The target was 3-deoxy-D-manno-octulosonate 8-phosphate phosphatase KdsC from Pseudodesulfovibrio.

Target sequence: MVDRALELAKNIKLIVLDVDGVLTDGGLYFGDDGLIMKRFNVQDGFGIKLAQSAGLHIGVITGLNQKPVERRVSELGITLYSPGHHHKVAPFLAMCESLGIQPEQAAFMGDDWIDLGVMSKAGLALSVPNGLPEVIEAADWVSARKGGEGAVREAIGFILEAQGLLEDAKKQWVE

Starting nanobody, numbered sequentially along the chain: DVQLQASGGGSVQAGGSLRLSCVASQNLPDLILMGWYRQVPGSQRERVALISDEKIVYAGSVEGRFTISRDNAKNSIYLQMNNLKPEDSAVYYCRAVKLNSYWGQGTQVTVSS

Predicted complex (target, then binder):
Amino acid sequence: MVDRALELAKNIKLIVLDVDGVLTDGGLYFGDDGLIMKRFNVQDGFGIKLAQSAGLHIGVITGLNQKPVERRVSELGITLYSPGHHHKVAPFLAMCESLGIQPEQAAFMGDDWIDLGVMSKAGLALSVPNGLPEVIEAADWVSARKGGEGAVREAIGFILEAQGLLEDAKKQWVE
Amino acid sequence: DVQLQASGGGSVQAGGSLRLSCVASQNLPDLILMGWYRQVPGSQRERVALISDEKIVYAGSVEGRFTISRDNAKNSIYLQMNNLKPEDSAVYYCRAVKLNSYWGQGTQVTVSS
Repeated sequence: MVDRALELAKNIKLIVLDVDGVLTDGGLYFGDDGLIMKRFNVQDGFGIKLAQSAGLHIGVITGLNQKPVERRVSELGITLYSPGHHHKVAPFLAMCESLGIQPEQAAFMGDDWIDLGVMSKAGLALSVPNGLPEVIEAADWVSARKGGEGAVREAIGFILEAQGLLEDAKKQWVE
Repeated sequence: DVQLQASGGGSVQAGGSLRLSCVASQNLPDLILMGWYRQVPGSQRERVALISDEKIVYAGSVEGRFTISRDNAKNSIYLQMNNLKPEDSAVYYCRAVKLNSYWGQGTQVTVSS
């Protein structure tokens, strides 16, 4: 039997990520005076750099608009960033249009009901083991690592390997 | 790879009960999602019940009548179907997710009026 997720991954040119529950564990850290903190995983960050070096585009769509996310996205060189969207299909389609690609050439990684619409439009739907049952059900592929614990690194590795790009991407960094 | 063996189907009159079983070849805690689906000829498979960790989801048409459960010691999930109706007649499939999705072979449920 042909692995459906593997075949879909071969066509991907854009990987679009949710933030909370995907790039993070979904935890919110509130302090006094409006302080908001988020925890990101450094291996996810390097995975994003590997994908970019291999010629893939990275996008981020989130329902929130928060400074820690803006900072993380900026330091990773992610220009396709759409915060403050509780309806994610329109910004997802806009990212595809800006790159001149079809939605079937983009992946989306989500964890909650807000992600189901965009996952249904994506060519490759990805999720995490900490996602809701309906989201895992809708996914073509689910990481073994949880959100915020390397799930994004694992998804990127899967896609790069499916495209035969992983070994060449690694060589650019082992020098 | 996960192997799934579904059983427990059969014929029953409306108002009756059946219990479906699905045995997995791997330990259930290693599986991210398990569930039951059903299909009538000419239609798409539809969700009946899902279980992921401690979260359970039912289709609206079966809520209150069907119960999904699991027994980790027997590597099995179950679907207890009570107050069965003719529209519940279908082939019932179990599903498991680890990295990929795996399906059982299906078990026929027939409810006569």

All structures and effects on binding described here were computed, and none was tested by experiment.

Trial 1 made the edits L33Y/R95H/V97I/N100Q in the nanobody's CDR1 and CDR3 loops. The starting design had no reliable placement on the target, so the old residues had no known partners. The predicted effect was negative. The variant could not be placed with confidence either, leaving no contacts to explain the difference.

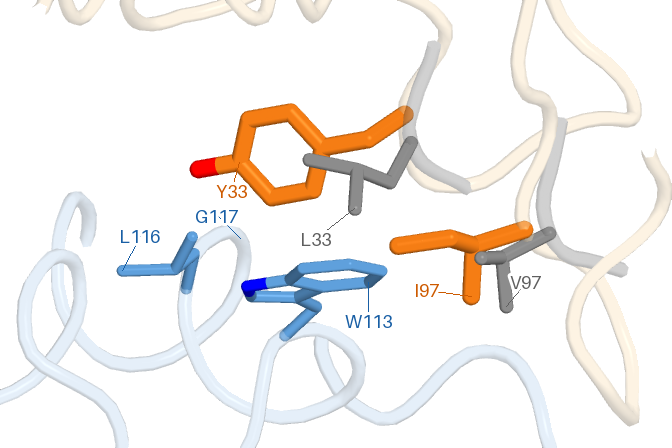
L33Y and V97I in an overlay near target W113, L116 and G117, with old side chains gray, new ones orange and target residues blue. The close-ups each come from a single predicted structure, whose polar contacts are dashed; the text counts only contacts that most of the models share.

Trial 2 tested L33F alone, exchanging a CDR1 leucine with no established contacts for an aromatic residue. The calculation disfavored it. The binding position remained uncertain, so the cause was unclear, and the starting sequence stayed the working design.

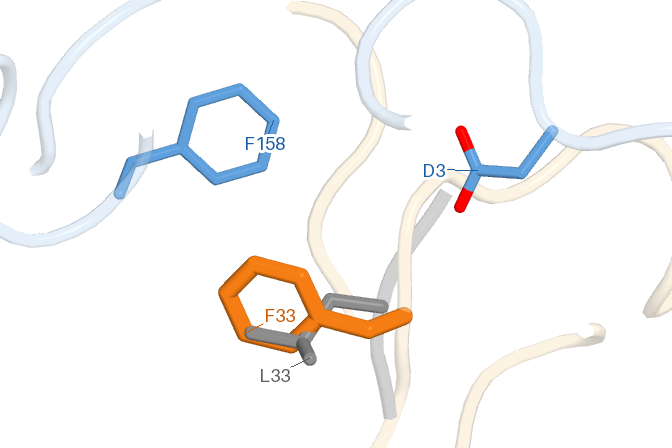
L33F in an overlay near target D3 and F158.

Trial 3 introduced N100I in CDR3, where the asparagine likewise had no assigned partner. The predicted effect was strongly positive, and this became the working design. The nanobody now had a defined position, with I100 against target D3 and other residues around the target stretch from P129 to S143. A nonpolar, branched side chain may have helped the loop settle, but the contact with D3 hardly explained so large a gain.

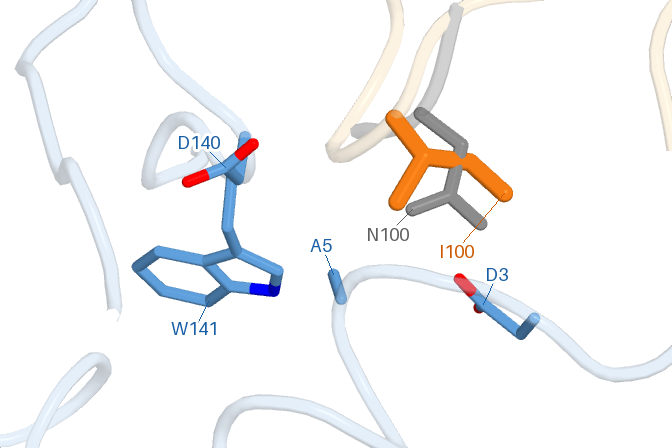
N100I with target D3, A5, D140 and W141.

Trial 4 combined I32V/R95N/L99F/I100L. Binder I32 had touched target P129, I136 and V142, while R95 lay against target E137 and hydrogen-bonded to its backbone. L99 had met target W141 and S143 and made a backbone-to-backbone hydrogen bond with V142, and I100 had touched target D3. The set was predicted to destabilize the complex greatly, and the defined placement was lost. Asparagine may have been too short to replace the arginine, though no edit could be blamed separately.

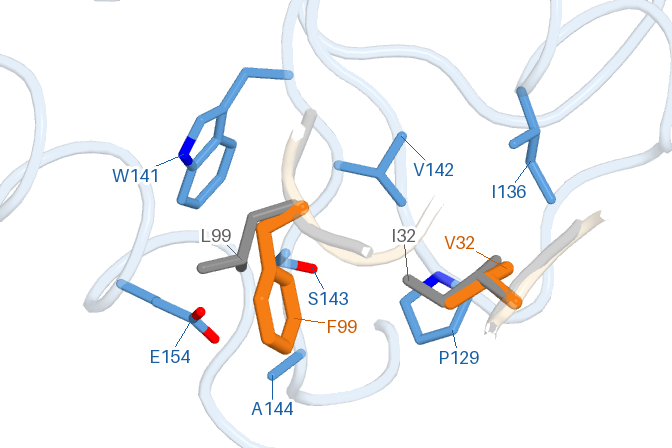
L99F and I32V in an overlay near target P129, I136, W141 and V142.

Trial 5 made the single edit L50N in CDR2, where the leucine had rested against target P133 and E137. The calculation strongly disfavored it and gave no dependable arrangement of the two proteins. Asparagine is close to leucine in size but polar, which suggested that the proline ring and the carbon stem of the glutamate needed a nonpolar partner.

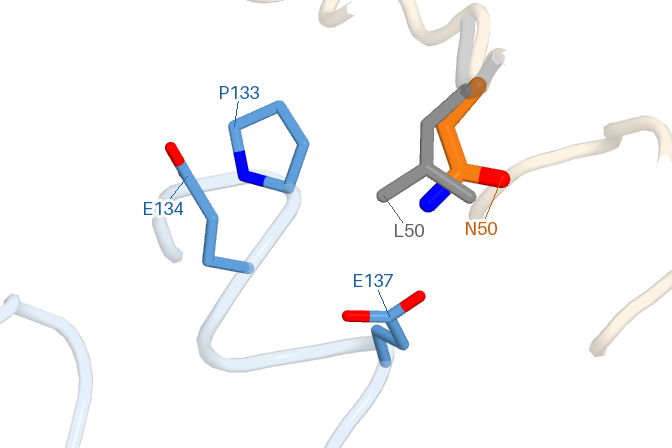
L50N in an overlay near target P133, E134 and E137.

Trial 6 applied S52P/K55I/V57I/R95N. The old CDR2 residues had all touched target P133, with K55 also reaching target L132 and V57 reaching target E134. Binder R95 had held target E137. The predicted effect was strongly negative, with no trustworthy binding position. Proline could have distorted CDR2, or the loss of the arginine could have mattered, and the trial did not separate these possibilities.

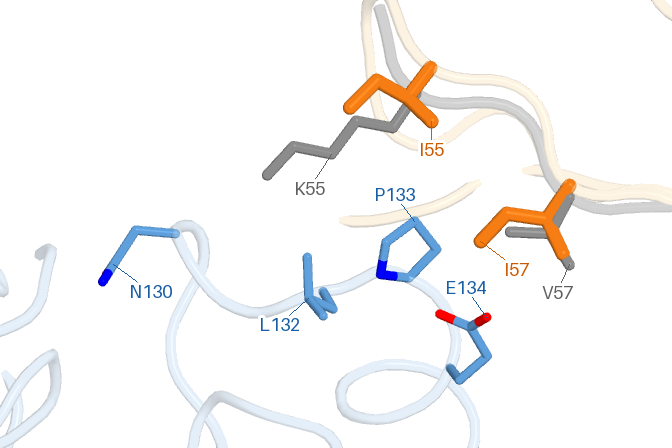
K55I and V57I in an overlay near target L132, P133 and E134.

Trial 7 tested L33V/L50V/L99Y/I100P. Binder L33 and L50 had shared target P133, also touching I136 and E137 respectively. L99 had run along target residues 141 to 143, and I100 had met target D3. These edits were predicted to destabilize the complex severely, and its geometry became uncertain. Shortening both leucines may have left target P133 poorly covered, although the CDR3 edits could also have contributed.

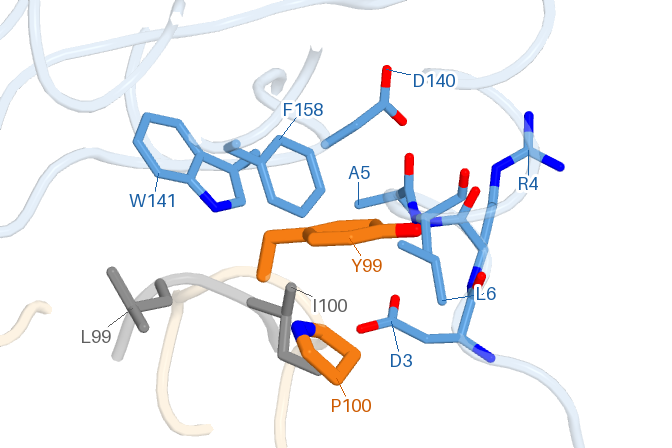
L99Y and I100P in an overlay near target D3, A5, D140 and W141.

Trial 8 made I32R, replacing a CDR1 isoleucine that lay against target P129, I136 and V142. The predicted effect was about neutral, and the edit was not kept. Arginine preserved those contacts and added a hydrogen bond to the backbone of target A144. Its long carbon stem probably stood in for isoleucine, while the cost of taking a charged group partly out of water may have offset the new bond.

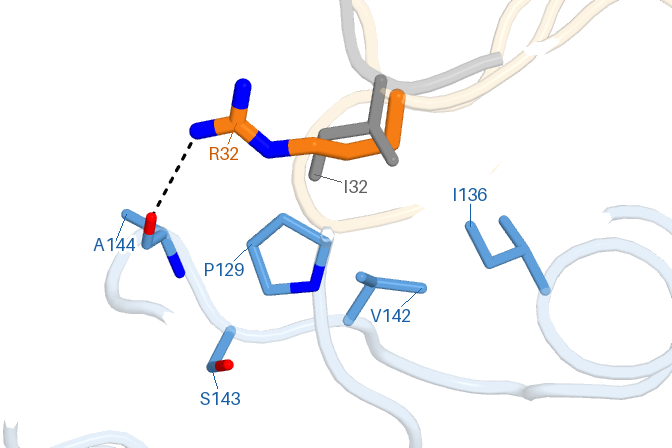
I32R with target P129, I136, V142 and A144.

Trial 9 combined L33I/L50I/S52V/R95G. Binder L33, L50 and S52 had surrounded target P133, the leucines extending to target I136 and E137, and R95 had bonded to the backbone of E137. The set was heavily disfavored by the calculation and could not be positioned reliably. Glycine removed the arginine side chain altogether, and the other edits put branches next to the backbone, so either lost contact or poor fit was plausible.

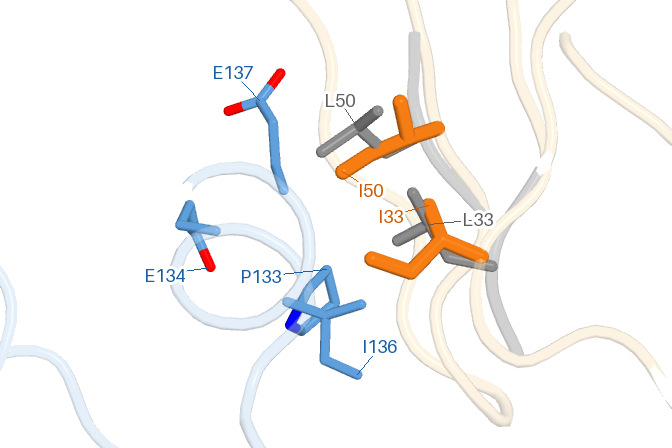
L33I and L50I in an overlay near target P133, I136 and E137.

Trial 10 tested L33S alone, at the leucine touching target P133 and I136. The predicted effect was strongly negative, and the model no longer settled on a binding position. A small, polar serine probably could not cover these hydrophobic residues as leucine had.

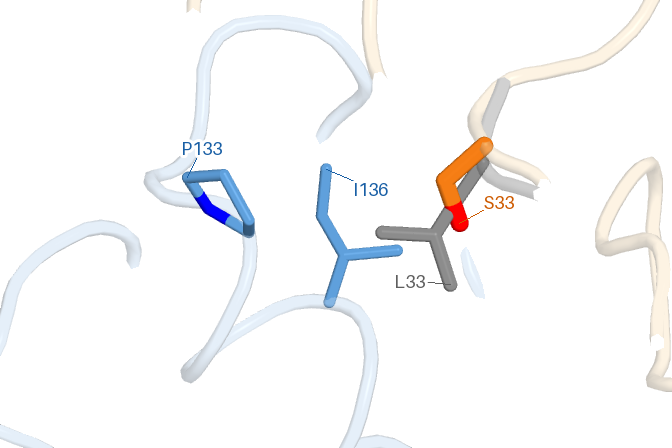
L33S in an overlay near target P133 and I136.

Trial 11 introduced S52K in CDR2, where the serine had touched target P133. It was predicted to stabilize the complex and joined N100I in the working design. The lysine lay against target I136 and formed hydrogen bonds with the backbone of target P129 and G131. Its length probably let it do both jobs, with the carbon chain covering a nonpolar surface and the amino group reaching carbonyl oxygens in the loop.

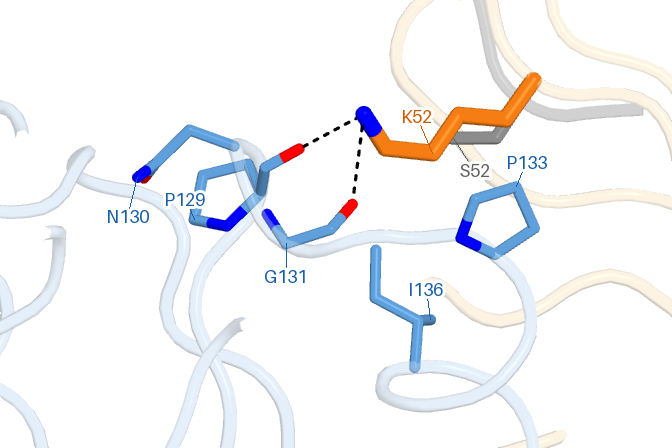
S52K with target P129, G131, P133 and I136.

Trial 12 applied L33V/L50K/R95L/L99E. The leucines at 33 and 50 had covered target P133 and E137, with L33 also on I136, and R95 had bonded to target E137. Binder L99 had paired with the backbone of target V142 and touched S143 and A144. The calculation strongly disfavored the set, and no credible placement remained. Possible causes included a charge at the nonpolar position 50, the lost arginine bond and a glutamate introduced near target E154.

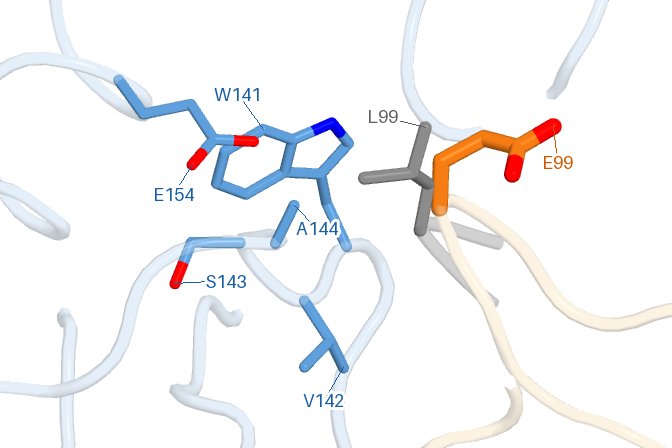
L99E in an overlay near target V142, S143, A144 and E154.

Trial 13 made L50I/K52D/K55S/I100V. Binder L50 had touched target P133 and E137, K52 had bonded to the target backbone at P129 and G131, and K55 had met target L132 and P133. I100 by then only grazed target D3, A5, D140 and W141. The predicted effect was strongly negative.

I50 kept the leucine's partners, but D52 and S55 merely brushed target P133, and V100 lay against target M1 and V2. Target E137 gained contact with binder R47 and lost it with L33. Losing the bonds from K52 was a likely contributor, as was making CDR2 more negative near an acidic helix, but neither was isolated.

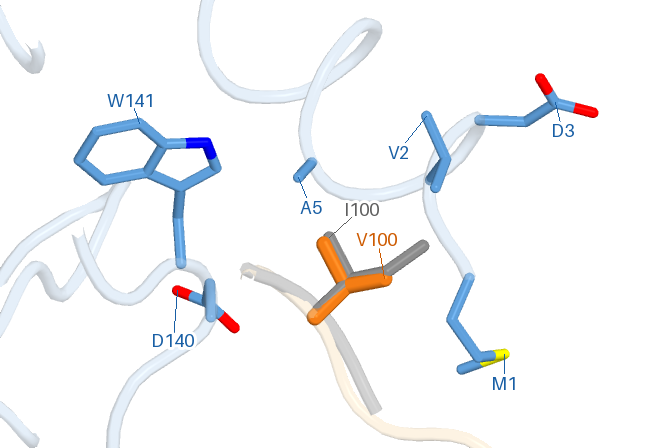
I100V with target M1, V2, D3, A5, D140 and W141.

Trial 14 tested L50M/K52F/K55Y/V57L, all in CDR2. The old L50, K55 and V57 had gathered around target P133, while K52 touched target I136 and bonded to the nearby loop backbone. The combination was predicted to destabilize the complex greatly, leaving its arrangement unresolved. The phenylalanine side chain could not donate the lysine's hydrogen bonds, and the bulkier set may have crowded the proline.

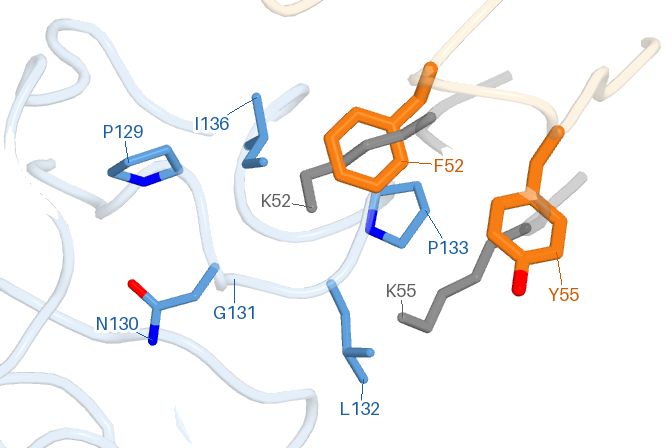
K52F and K55Y with target P129, G131, L132, P133 and I136.

Trial 15 combined I32V/K55E/K98R/L99Q. In the working design, I32 and K98 had no persistent target contact, and K55 touched target L132 and P133. Binder L99 paired with the backbone of target V142 and touched S143 and A144. The calculation favored the set, and all four edits were carried forward.

V32 now touched target P129, E55 retained only target P133, and R98 still had no stable partner. Q99 kept the backbone bond to target V142 and added a hydrogen bond to target E154. An amide can donate such a bond to a carboxylate, making this a plausible source of the gain, but the credit belonged to the edits as a group.

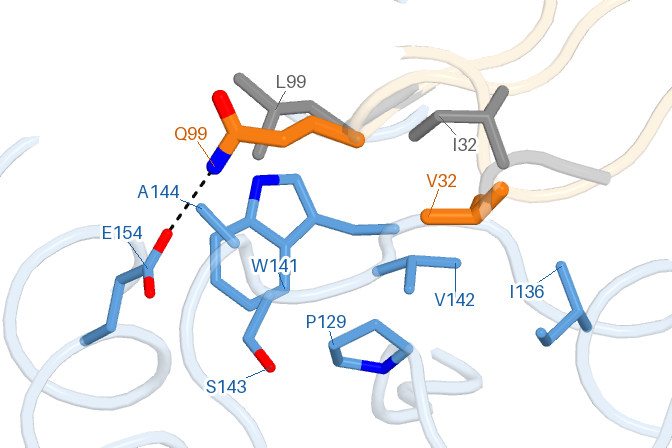
L99Q and I32V with target P129, I136, V142 and E154.

Trial 16 made V97T in CDR3, where the valine rested on target I136. The predicted stability was essentially unchanged, and valine was retained. Threonine made only light contact with target I136 and V142. Its similar shape probably made it tolerable at a position that may have contributed little.

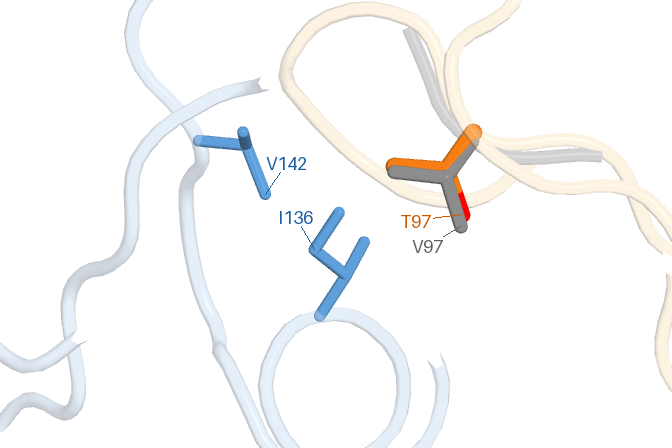
V97T with target I136 and V142.

Trial 17 tested L33V by itself, at the leucine spanning target P133, I136 and E137. The predicted effect was negative, and L33 stayed. Valine reached only target I136, suggesting that a nonpolar side chain was not enough and that leucine's extra length was needed to span this face of the helix.

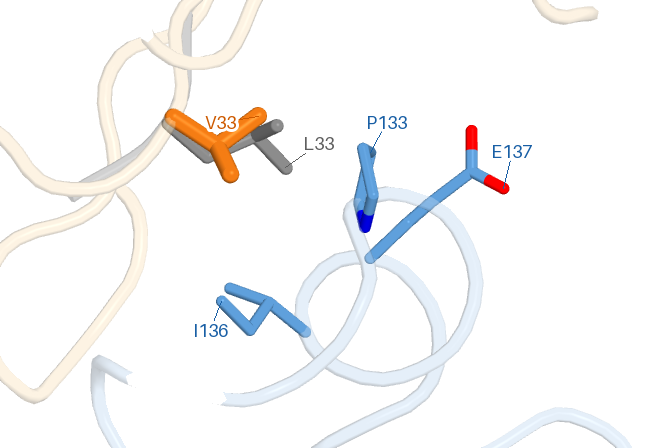
L33V with target P133, I136 and E137.

Trial 18 made K52S, restoring the starting residue. The lysine had bonded to the backbone of target P129 and touched target P133 and I136. The reversal was disfavored by the calculation. Serine only skimmed target P133, binder E55 came close to the like-charged target E134, and I100 lost its contact with target D3. This agreed with trial 11 and suggested that the lysine's positive charge might also have offset the neighboring acidic groups.

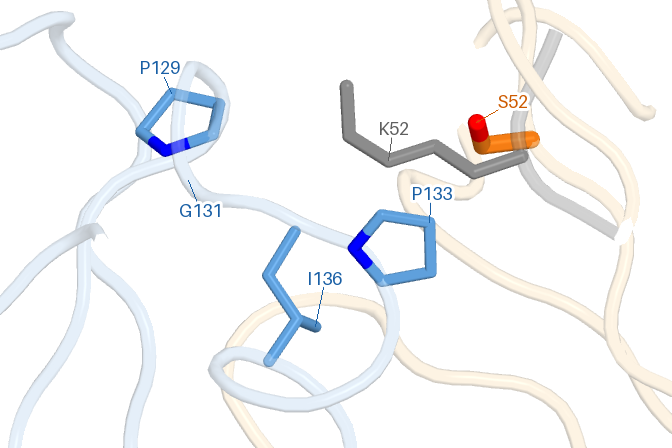
K52S with target P129, G131, P133 and I136.

The best design overall was the one from trial 15, carrying I32V/S52K/K55E/K98R/L99Q/N100I. It had a confidently modeled interface and was predicted to bind far better than the start.

Final sequence: DVQLQASGGGSVQAGGSLRLSCVASQNLPDLVLMGWYRQVPGSQRERVALIKDEEIVYAGSVEGRFTISRDNAKNSIYLQMNNLKPEDSAVYYCRAVRQISYWGQGTQVTVSS

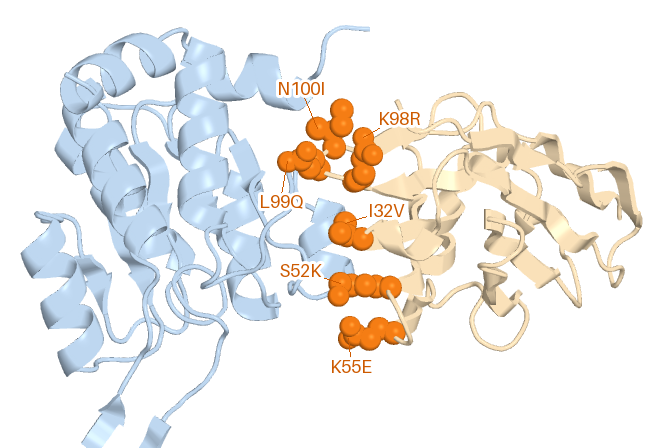
The whole final complex, with the target pale blue, the binder pale orange and the side chains that differ from the start as orange spheres.

The predictions favored a binder that covered target P133, I136 and E137 with well-fitted nonpolar side chains and made polar contacts around them. Leucine was preferred at binder positions 33 and 50, with V57 and V97 alongside. Position 52 favored lysine, long enough to lie across target I136 and donate a hydrogen bond to the P129 backbone. Target E137 was also held by a salt bridge from framework R47, a hydrogen bond from framework Y37 and a bond from R95 to its backbone. Every variant lacking R95 fared worse, although that position was never changed alone.

In CDR3, the calculation favored isoleucine over asparagine at 100, near target D3. The best design also paired the backbone of position 99 with target V142, with a glutamine there reaching target E154. Positions 32 and 97 appeared more forgiving, accepting arginine and threonine respectively. The predictions argued against shortening L33 or replacing it with serine, putting polar asparagine at 50, and giving up the reach and charge of K52.